The site on general stress protein CsbD from Steroidobacteraceae poses a problem of mixed chemistry. Across its helices and loops, hydrophobic side chains lie beside charged ones, so an antibody Fv has to cover nonpolar surface without leaving buried charges unpaired. All structures and binding outcomes here are predictions from a modelled interface, not measurements.

Target sequence: MDWILVESNWAQFQGTVKARWLKLDGQQLQAIAGKRASLLGAIQEVYGISRSDAEREIRAFEARNKSYRPK

Starting design: VH: DVQLVESGGGLVQPGGSRKLSCAASGFTLRNFFMHWVRQAPEKGLEWVAYIQSNGGRTYYADTVKGRFTISRDNPKNTLFLQMTSLRSEDTAMYYCARIEVSVSKPDSGLAVWGAGTTVTVSS VL: DIQLTQSPASLAVSLGQRVTISCRASESVSVQGVHGMQWYQQKPGQPPKLLIYAASNLASGVPARFSGSGSGTDFSLNIHPVEEDDIAMYFCQQQLKNPYTFGGGTKLEIK

Predicted structure:
């Protein structure tokens, strides 16, 4: 999964992120702005889980979306 | 045993104030979003507020916005609801409730509830 | 705010029958197949008990005779077979958008 591509198409891709991490609100999604590091921090903060657990969740998400293509 | 115990309810006059407490045991409060939900006598459920696990963001129902403040003391494993400018329509059983957030599953409901504490606003 | 309309408001059925309770949202509570819709049971004098989360997942300890379905704006709770222990109020709840909201409730009685 290419995070440069995700960042460039964030308006469309943020729905996929919201569906995986439903507790992220619109303001947090704006702050993430398609950046992997910002998503990692937001998940840790919002869900109250360790960095290693949040990293594991993101790696699984990346695997599920490895064929992502913007329209 | 996972348990939530509310306290601080009682009779209060209109315009008055009350601070409700919710003591958690059997789990670490800071790992969870916490909610207040109320139920007027013989009525349905109304969500009141929630607070993120670290206390960073708070959210309120429009009916209580500006009058109620949700807060938490994670070291003391305690949730609070500060209520001000109380009205007769705030008369209800107030529940604290916990939502599961720490697992790989992206969504869960309010799985743990206290028994509630009653606030009666009457002149 | 997302309004949730439950139907029916009350019903009475015989033991062993099937019950379907409907919850309709004023706007979608789903994002790409993930549903912010929960169901609760509340017996007299007790706090609510979670039955179903994310539209169709049984909460821990809930009997398999409860099931949930739906997407978008239309959701259902199904109970089959109905047992005497199921006499209660049932509420749907959305937590996709703030403020979170509950349906008005459905009272289930046994004939």
């Amino acid at each position: 999964m290419d995070w440069i591509l995700v960042e460039s198409n964030w308006a469309q891709f943020q729905g996929t992120v919201k569906a995986r991490w439903l507790k992220l609100d619109g303001q947090q999604l704006q702050a993430i702005a398609g950046k992997r590091a910002s998503l990692l921090g937001a998940i840790q903060e919002v869900y109250g889980i360790s960095r290693s657990d949040a990293e594991r969740e993101i790696r699984a998400f990346e695997a599920r979306n490895k064929s992502y293509r913007p329209k | 045993d996972v348990q939530l115990v509310e306290s601080g309810g009682g009779l209060v006059q209109p315009g008055g104030s009350r601070k409700l407490s919710c003591a958690a045991s059997g789990f670490t409060l800071r790992n969870f979003f916490m909610h207040w939900v109320r139920q007027a006598p013989e009525k349905g459920l109304e969500w009141v507020a929630y607070i993120q696990s670290n206390g960073g963001r708070t959210y309120y129902a429009d009916t209580v916005k500006g009058r109620f403040t949700i807060s938490r003391d994670n070291p003391k494993n305690t949730l609070f609801l500060q209520m001000t400018s109380l009205r007769s329509e705030d008369t209800a059983m107030y529940y604290c409730a916990r939502i599961e957030v720490s697992v790989s599953k992206p969504d869960s409901g309010l799985a743990v509830w206290g028994a509630g504490t009653t606030v009666t606003v009457s002149s | 705010d997302i309004q949730l309309t439950q139907s029916p408001a009350s019903l009475a059925v015989s033991l062993g029958q099937r019950v379907t309770i409907s919850c309709r949202a004023s706007e979608s509570v789903s994002v790409q197949g993930v549903h912010g819709m929960q169901w609760y049971q509340q017996k007299p004098g007790q706090p609510p008990k979670l039955l179903i989360y994310a539209a169709s997942n049984l909460a821990s300890g809930v009997p398999a005779r409860f099931s949930g379905s739906g997407s978008g704006t239309d959701f259902s709770l199904n109970i089959h077979p109905v047992e005497e222990d199921d006499i209660a109020m049932y509420f749907c709840q959305q937590q996709l958008k703030n403020p979170y909201t509950f349906g008005g409730g459905t009272k289930l009685e046994i004939k």

Numbering is sequential along each chain. Binder residues carry VH or VL, and residues without a chain label belong to the target. At the start, VH F33, VH I99 and VH V101 surround target K23, CDR-H2 makes polar contacts with D25, Q27 and E45, and the VL loops cover the stretch from G15 to L22. Each candidate is made from, and compared with, the parent, meaning the best design so far.

Computed for VH D107E: essentially unaltered binding to the target. The CDR-H3 aspartate rests against L22, while the glutamate, one methylene longer, lies against K23. VH Y59 also gains packing with D25. Keeping the charge and extending its reach seems only to trade one neighbour for another, and the parent stays.

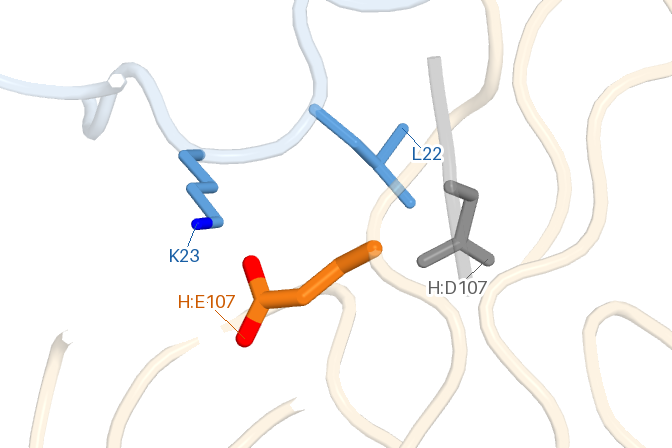
VH D107E beside target L22 and K23, with the old side chain in gray, the new one in orange and target residues in blue. Dashes in these pictures mark polar contacts in a single prediction; a bond that most other predictions lack is treated as absent in the text.

VH S104T: no appreciable change in predicted binding. Serine at this CDR-H3 position only grazes R20 and E57, and threonine does the same. VH Y59 again picks up packing with D25, but the added methyl group appears to find nothing to cover. The edit is dropped.

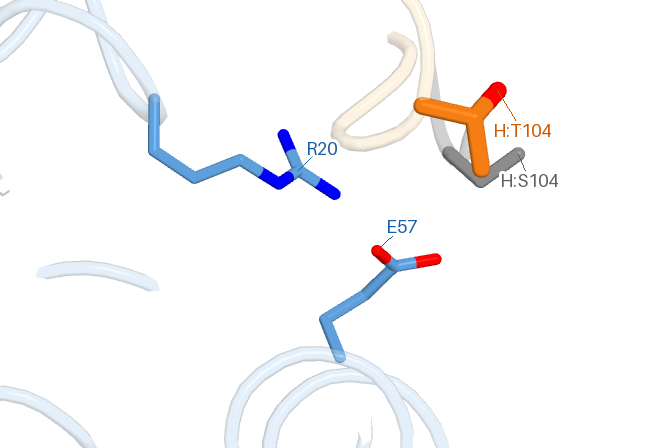
VH S104T with target R20 and E57.

For the variant with VH I99Q, VH S102T and VL G36A, the interface is predicted to bind better. In CDR-H3, isoleucine's nonpolar contact with K23 gives way to a hydrogen bond from glutamine, whose amide oxygen suits a lysine's ammonium group. VH T102 loses the serine's faint contact with Y47, and VL A36 in CDR-L1 skims L22 as the glycine does. Elsewhere, VH D107 gains packing with K23 and VH R57 loses its hydrogen bond to Q27.

A polar partner for K23 is a plausible source of the gain, but the edits arrive together and none can take the credit. All three enter the new parent.

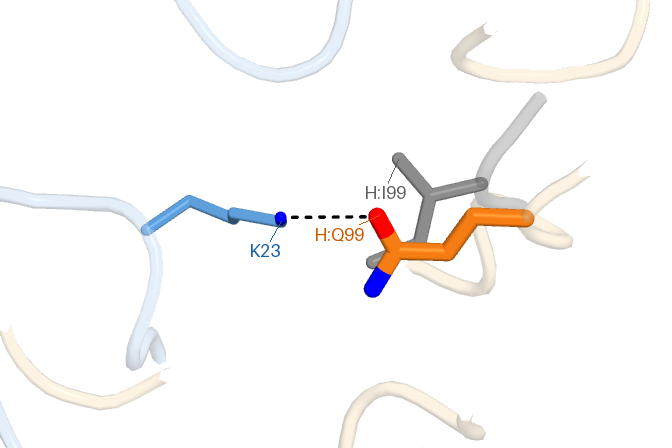
VH I99Q with target K23.

Computed for VH Q52I, VH S104E and VL Q32T: about the same binding. In CDR-H2, VH Q52 hydrogen-bonds to the E45 backbone and touches V46, whereas isoleucine sits against Y47 and G48. VH E104 has no lasting contact, and VL T32 in CDR-L1 bonds to the G15 backbone in place of T16. VH V103 also leaves Y47 and I49, and VH D107 leaves K23. Gains and losses may cancel, and none of these edits is kept.

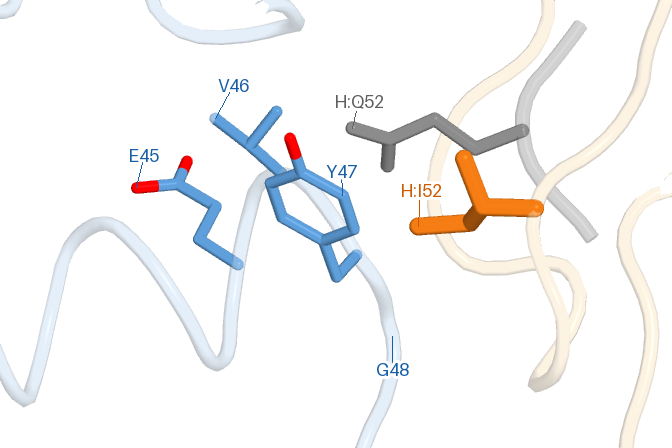
VH Q52I with target E45, V46, Y47 and G48.

VH S53R: a better binder, by prediction. In the parent, this CDR-H2 serine only brushes Y47 and G48, while arginine is long enough to lie against I49. VH Q52 gains packing with Y47 and G48, and VL Q32 with G15, although VH V103 loses Y47 and I49. No salt bridge appears for the arginine, so the benefit may owe more to reach than to charge. The edit is carried forward.

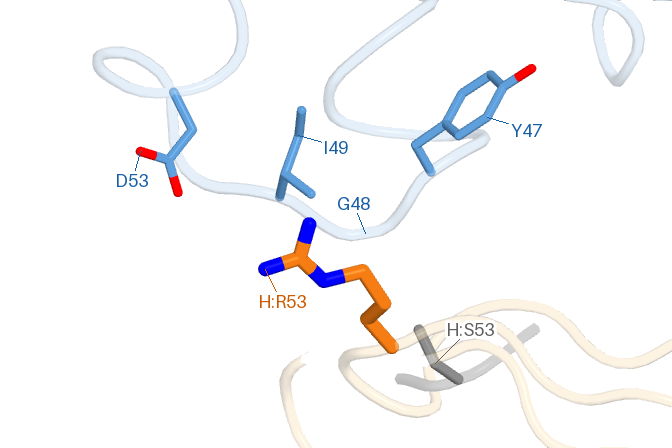
VH S53R with target Y47, G48, I49 and D53.

For the variant with VH Q52R, VH R53L and VL V31Q, predicted binding is far worse. In the parent, VH Q52 bonds to the backbone of E45 and V46, VH R53 meets I49, and VL V31 fits against G15, K18 and A19. The variant cannot be placed reliably on the target, so there are no new contacts to read. Crowding in CDR-H2 or a polar group on the helix face could each contribute. The parent stands.

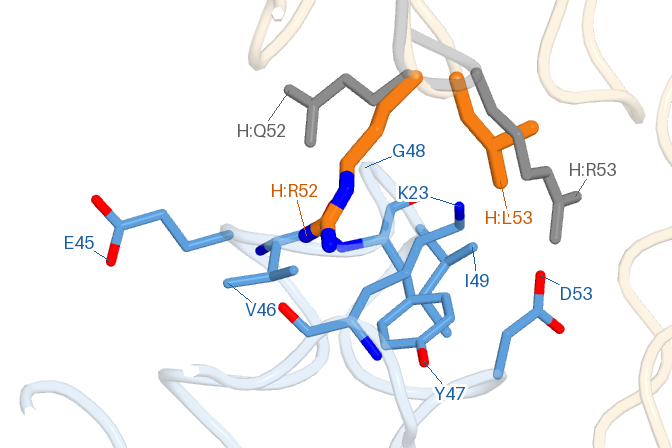
VH Q52R and VH R53L laid onto the parent's pose, with target K23, E45, V46, Y47, G48, I49 and D53.

Computed for VH F33V, VH Q52H and VH R57K: much weaker binding. These edits replace the CDR-H1 ring that lies against K23 and Y47, the glutamine that bonds to the target backbone, and the arginine that now forms a salt bridge with E45. Again no trustworthy pose emerges. Lysine keeps the charge but lacks arginine's flat guanidinium group, and valine covers much less than phenylalanine. The effects cannot be separated, and the candidate is set aside.

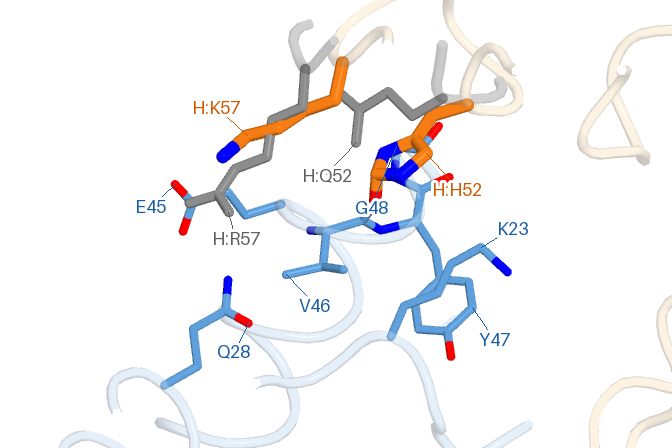
VH Q52H and VH R57K with target K23, Q28, E45, V46, Y47 and G48.

VH Q52I alone: little change in predicted binding. Isoleucine gives up the hydrogen bonds to the E45 and V46 backbone and lies along V46, Y47 and G48. Nonpolar contact apparently compensates, which suggests that those bonds are dispensable. The parent keeps its glutamine.

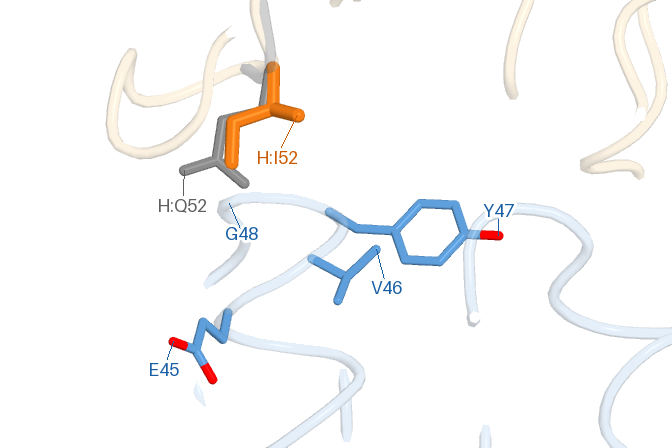
VH Q52I as a single edit, with target E45, V46, Y47 and G48.

For the VH F33N variant, the interface is predicted to bind far worse. Phenylalanine presses against K23 and Y47, and with asparagine the complex has no dependable pose. This single edit ties the loss to one position. A small polar amide probably cannot replace a broad ring against the lysine's hydrocarbon chain and the tyrosine. The edit is dropped.

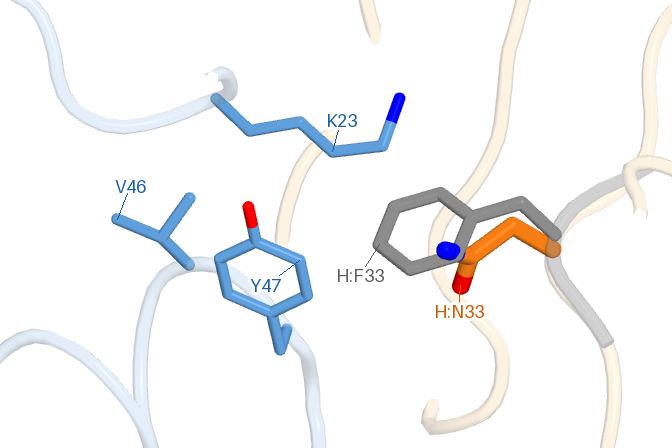
VH F33N laid onto the parent's pose, with target K23, V46 and Y47.

Computed for VH F33V, VH R57G and VL L96Y: weaker binding. Valine loses Y47 and hardly reaches K23, while glycine removes the E45 salt bridge and the packing with E45 and V46. In CDR-L3, tyrosine turns leucine's marginal contacts with K18 and L22 into proper packing and adds a backbone hydrogen bond to K18. VH Q52 also gains V46. These additions seem too small to offset the two shortened VH side chains, and the parent stays.

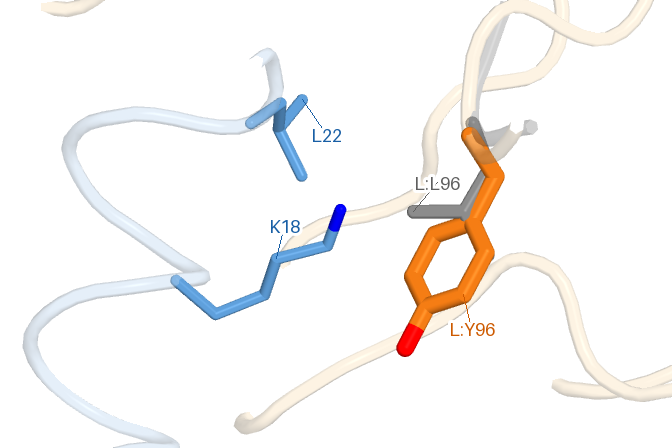
VL L96Y with target K18 and L22.

VH Q99W: no clear change in computed binding. Tryptophan stacks against K23 where glutamine makes a hydrogen bond, and the pose shifts. VH F33 moves from Y47 to V46, VH R57 reaches Q28 and VH Y59 bonds to D25, while VH Q52 loses its bonds to the target backbone. The position appears to accommodate either a polar partner or a broad cover for the lysine. Glutamine is retained.

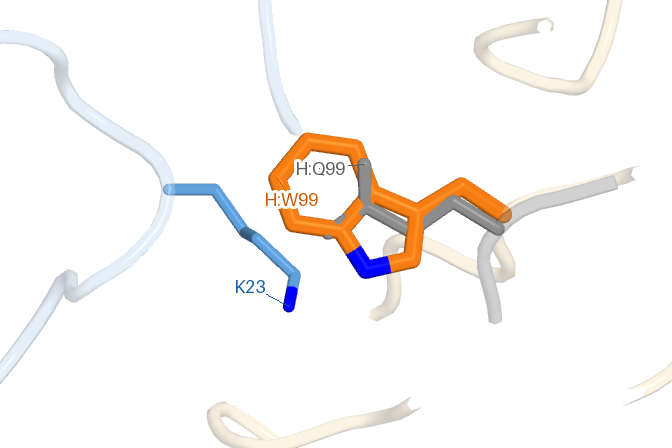
VH Q99W with target K23, the parent laid onto the new pose.

For the variant with VH F33L, VH Y59M and VH P106S, modelled binding is far worse. Leucine touches V46 in place of K23 and Y47. Methionine in CDR-H2 meets Q27, where the tyrosine only grazes V46, and serine in CDR-H3 keeps proline's contact with L22. VH R53 gains G48, but VH Q52 loses Y47, G48 and its bond to the V46 backbone. Losing the ring beside K23 fits the earlier results, though the other edits may share the blame. None is kept.

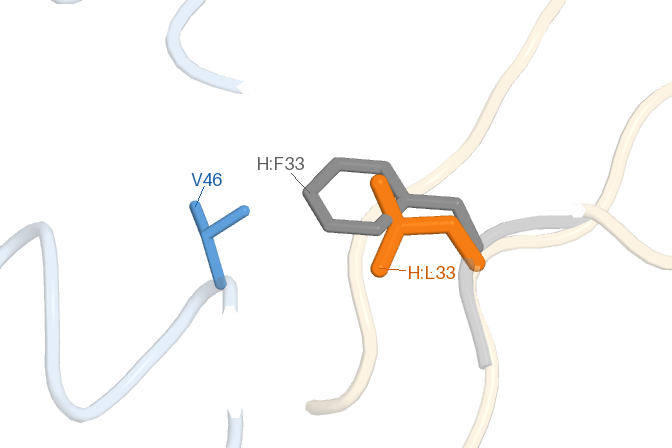
VH F33L with target V46, the parent laid onto the new pose.

Computed for VH F33W: much tighter binding. The indole keeps the contact with K23 and meets V46 in place of Y47 as the pose shifts. VH R53 settles against Y47 and G48, and VH R57 against Q28, while VH Q52 gives up Y47 and its bonds to the target backbone.

The larger aromatic face probably covers K23 and V46 more fully. Several of the same rearrangements accompany VH Q99W without a predicted gain, which points to the ring at VH position 33 more than to the shift itself. This candidate becomes the parent.

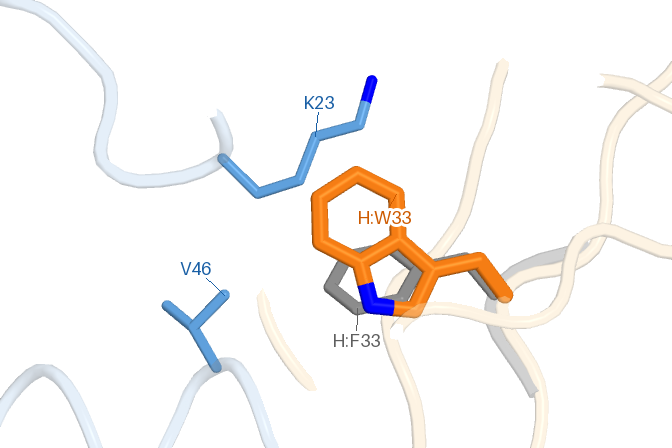
VH F33W with target K23 and V46, the previous parent laid onto the new pose.

VH P106I: about the same predicted binding. Proline now only skims L22, and isoleucine adds equally faint contacts with A19 and R20. VH V103 gains I49, while VL Y100 loses a hydrogen bond to K23. The new side chain seems too loosely placed to bury much surface, so proline stays.

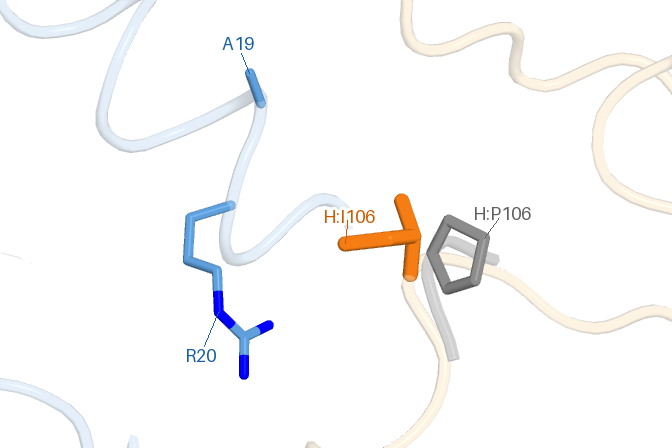
VH P106I with target A19 and R20.

For the VH D107V variant, the interface is expected to bind much as before. Aspartate lies against L22 and forms a salt bridge with K23, whereas valine loses the bridge and scarcely reaches L22. VL A36 and VL L96 close in on L22, which may compensate. The bridge may also be worth little once the cost of stripping water from its charges is paid. The edit is dropped.

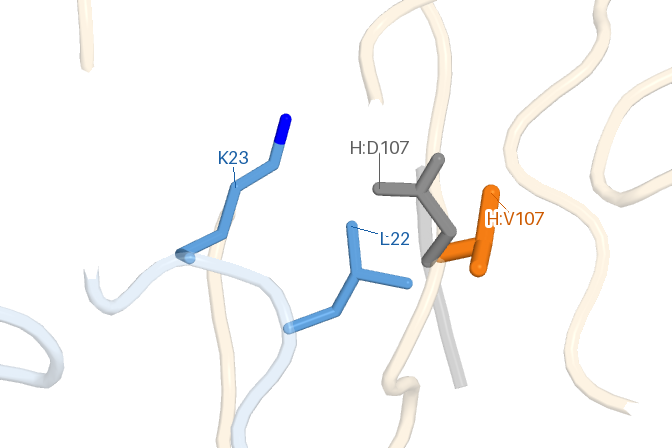
VH D107V with target L22 and K23.

Computed for VL M37L: essentially unaltered binding. Neither side chain at this CDR-L1 position keeps contact with the target, consistent with a neutral swap. VL Y100 loses its hydrogen bond to K23, an indirect change that the contacts do not explain. The parent stays.

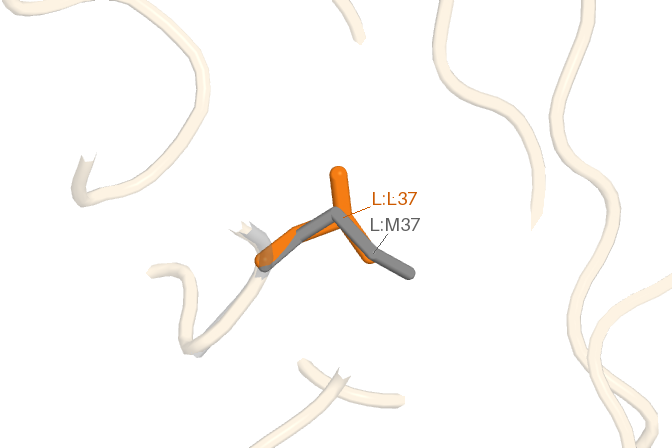
VL M37L, with no target residue near enough to be drawn.

The best design overall is the VH F33W candidate, which also carries VH S53R, VH I99Q, VH S102T and VL G36A. It is predicted to bind far better than the start, and its interface is modelled with confidence.

Final design: VH: DVQLVESGGGLVQPGGSRKLSCAASGFTLRNFWMHWVRQAPEKGLEWVAYIQRNGGRTYYADTVKGRFTISRDNPKNTLFLQMTSLRSEDTAMYYCARQEVTVSKPDSGLAVWGAGTTVTVSS VL: DIQLTQSPASLAVSLGQRVTISCRASESVSVQGVHAMQWYQQKPGQPPKLLIYAASNLASGVPARFSGSGSGTDFSLNIHPVEEDDIAMYFCQQQLKNPYTFGGGTKLEIK

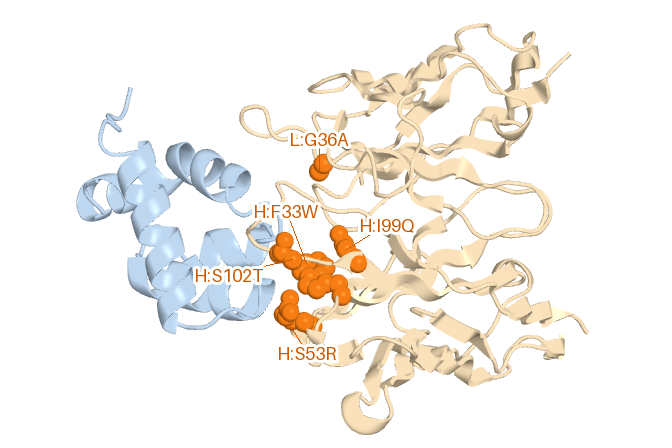
The whole final complex, with the target in pale blue, the binder in pale orange and side chains that differ from the start as orange spheres.

The predictions favor a binder organized around target K23 and the neighbouring V46 and Y47. The clearest preference is a large aromatic side chain at VH position 33, with tryptophan well ahead of phenylalanine. VH V101 adds nonpolar cover, while VH D107, VL Q95 and VL Y100 give the lysine polar partners, although the VH D107 bridge and the VL Y100 bond can each be lost at little predicted cost. Glutamine at VH position 99 belongs to a favorable set of edits, and tryptophan does about as well there.

Around that centre, the models favor a long arginine over serine at VH position 53, reaching Y47 and G48. The final interface also pairs VH R57 with E45 and VH Y59 with D25, sets the compact VL V31 and VL V34 against the surface around A19, and bonds VL Q32 to T16, though no single edit tests these roles. The individual swaps at VH positions 52, 104, 106 and 107 and VL position 37 make little difference. The main thing to avoid is a smaller, nonaromatic residue at VH position 33, since every candidate with one is predicted to bind worse. Replacing several contacting residues at once also calls for caution, particularly when VH R53 or VH R57 is among them.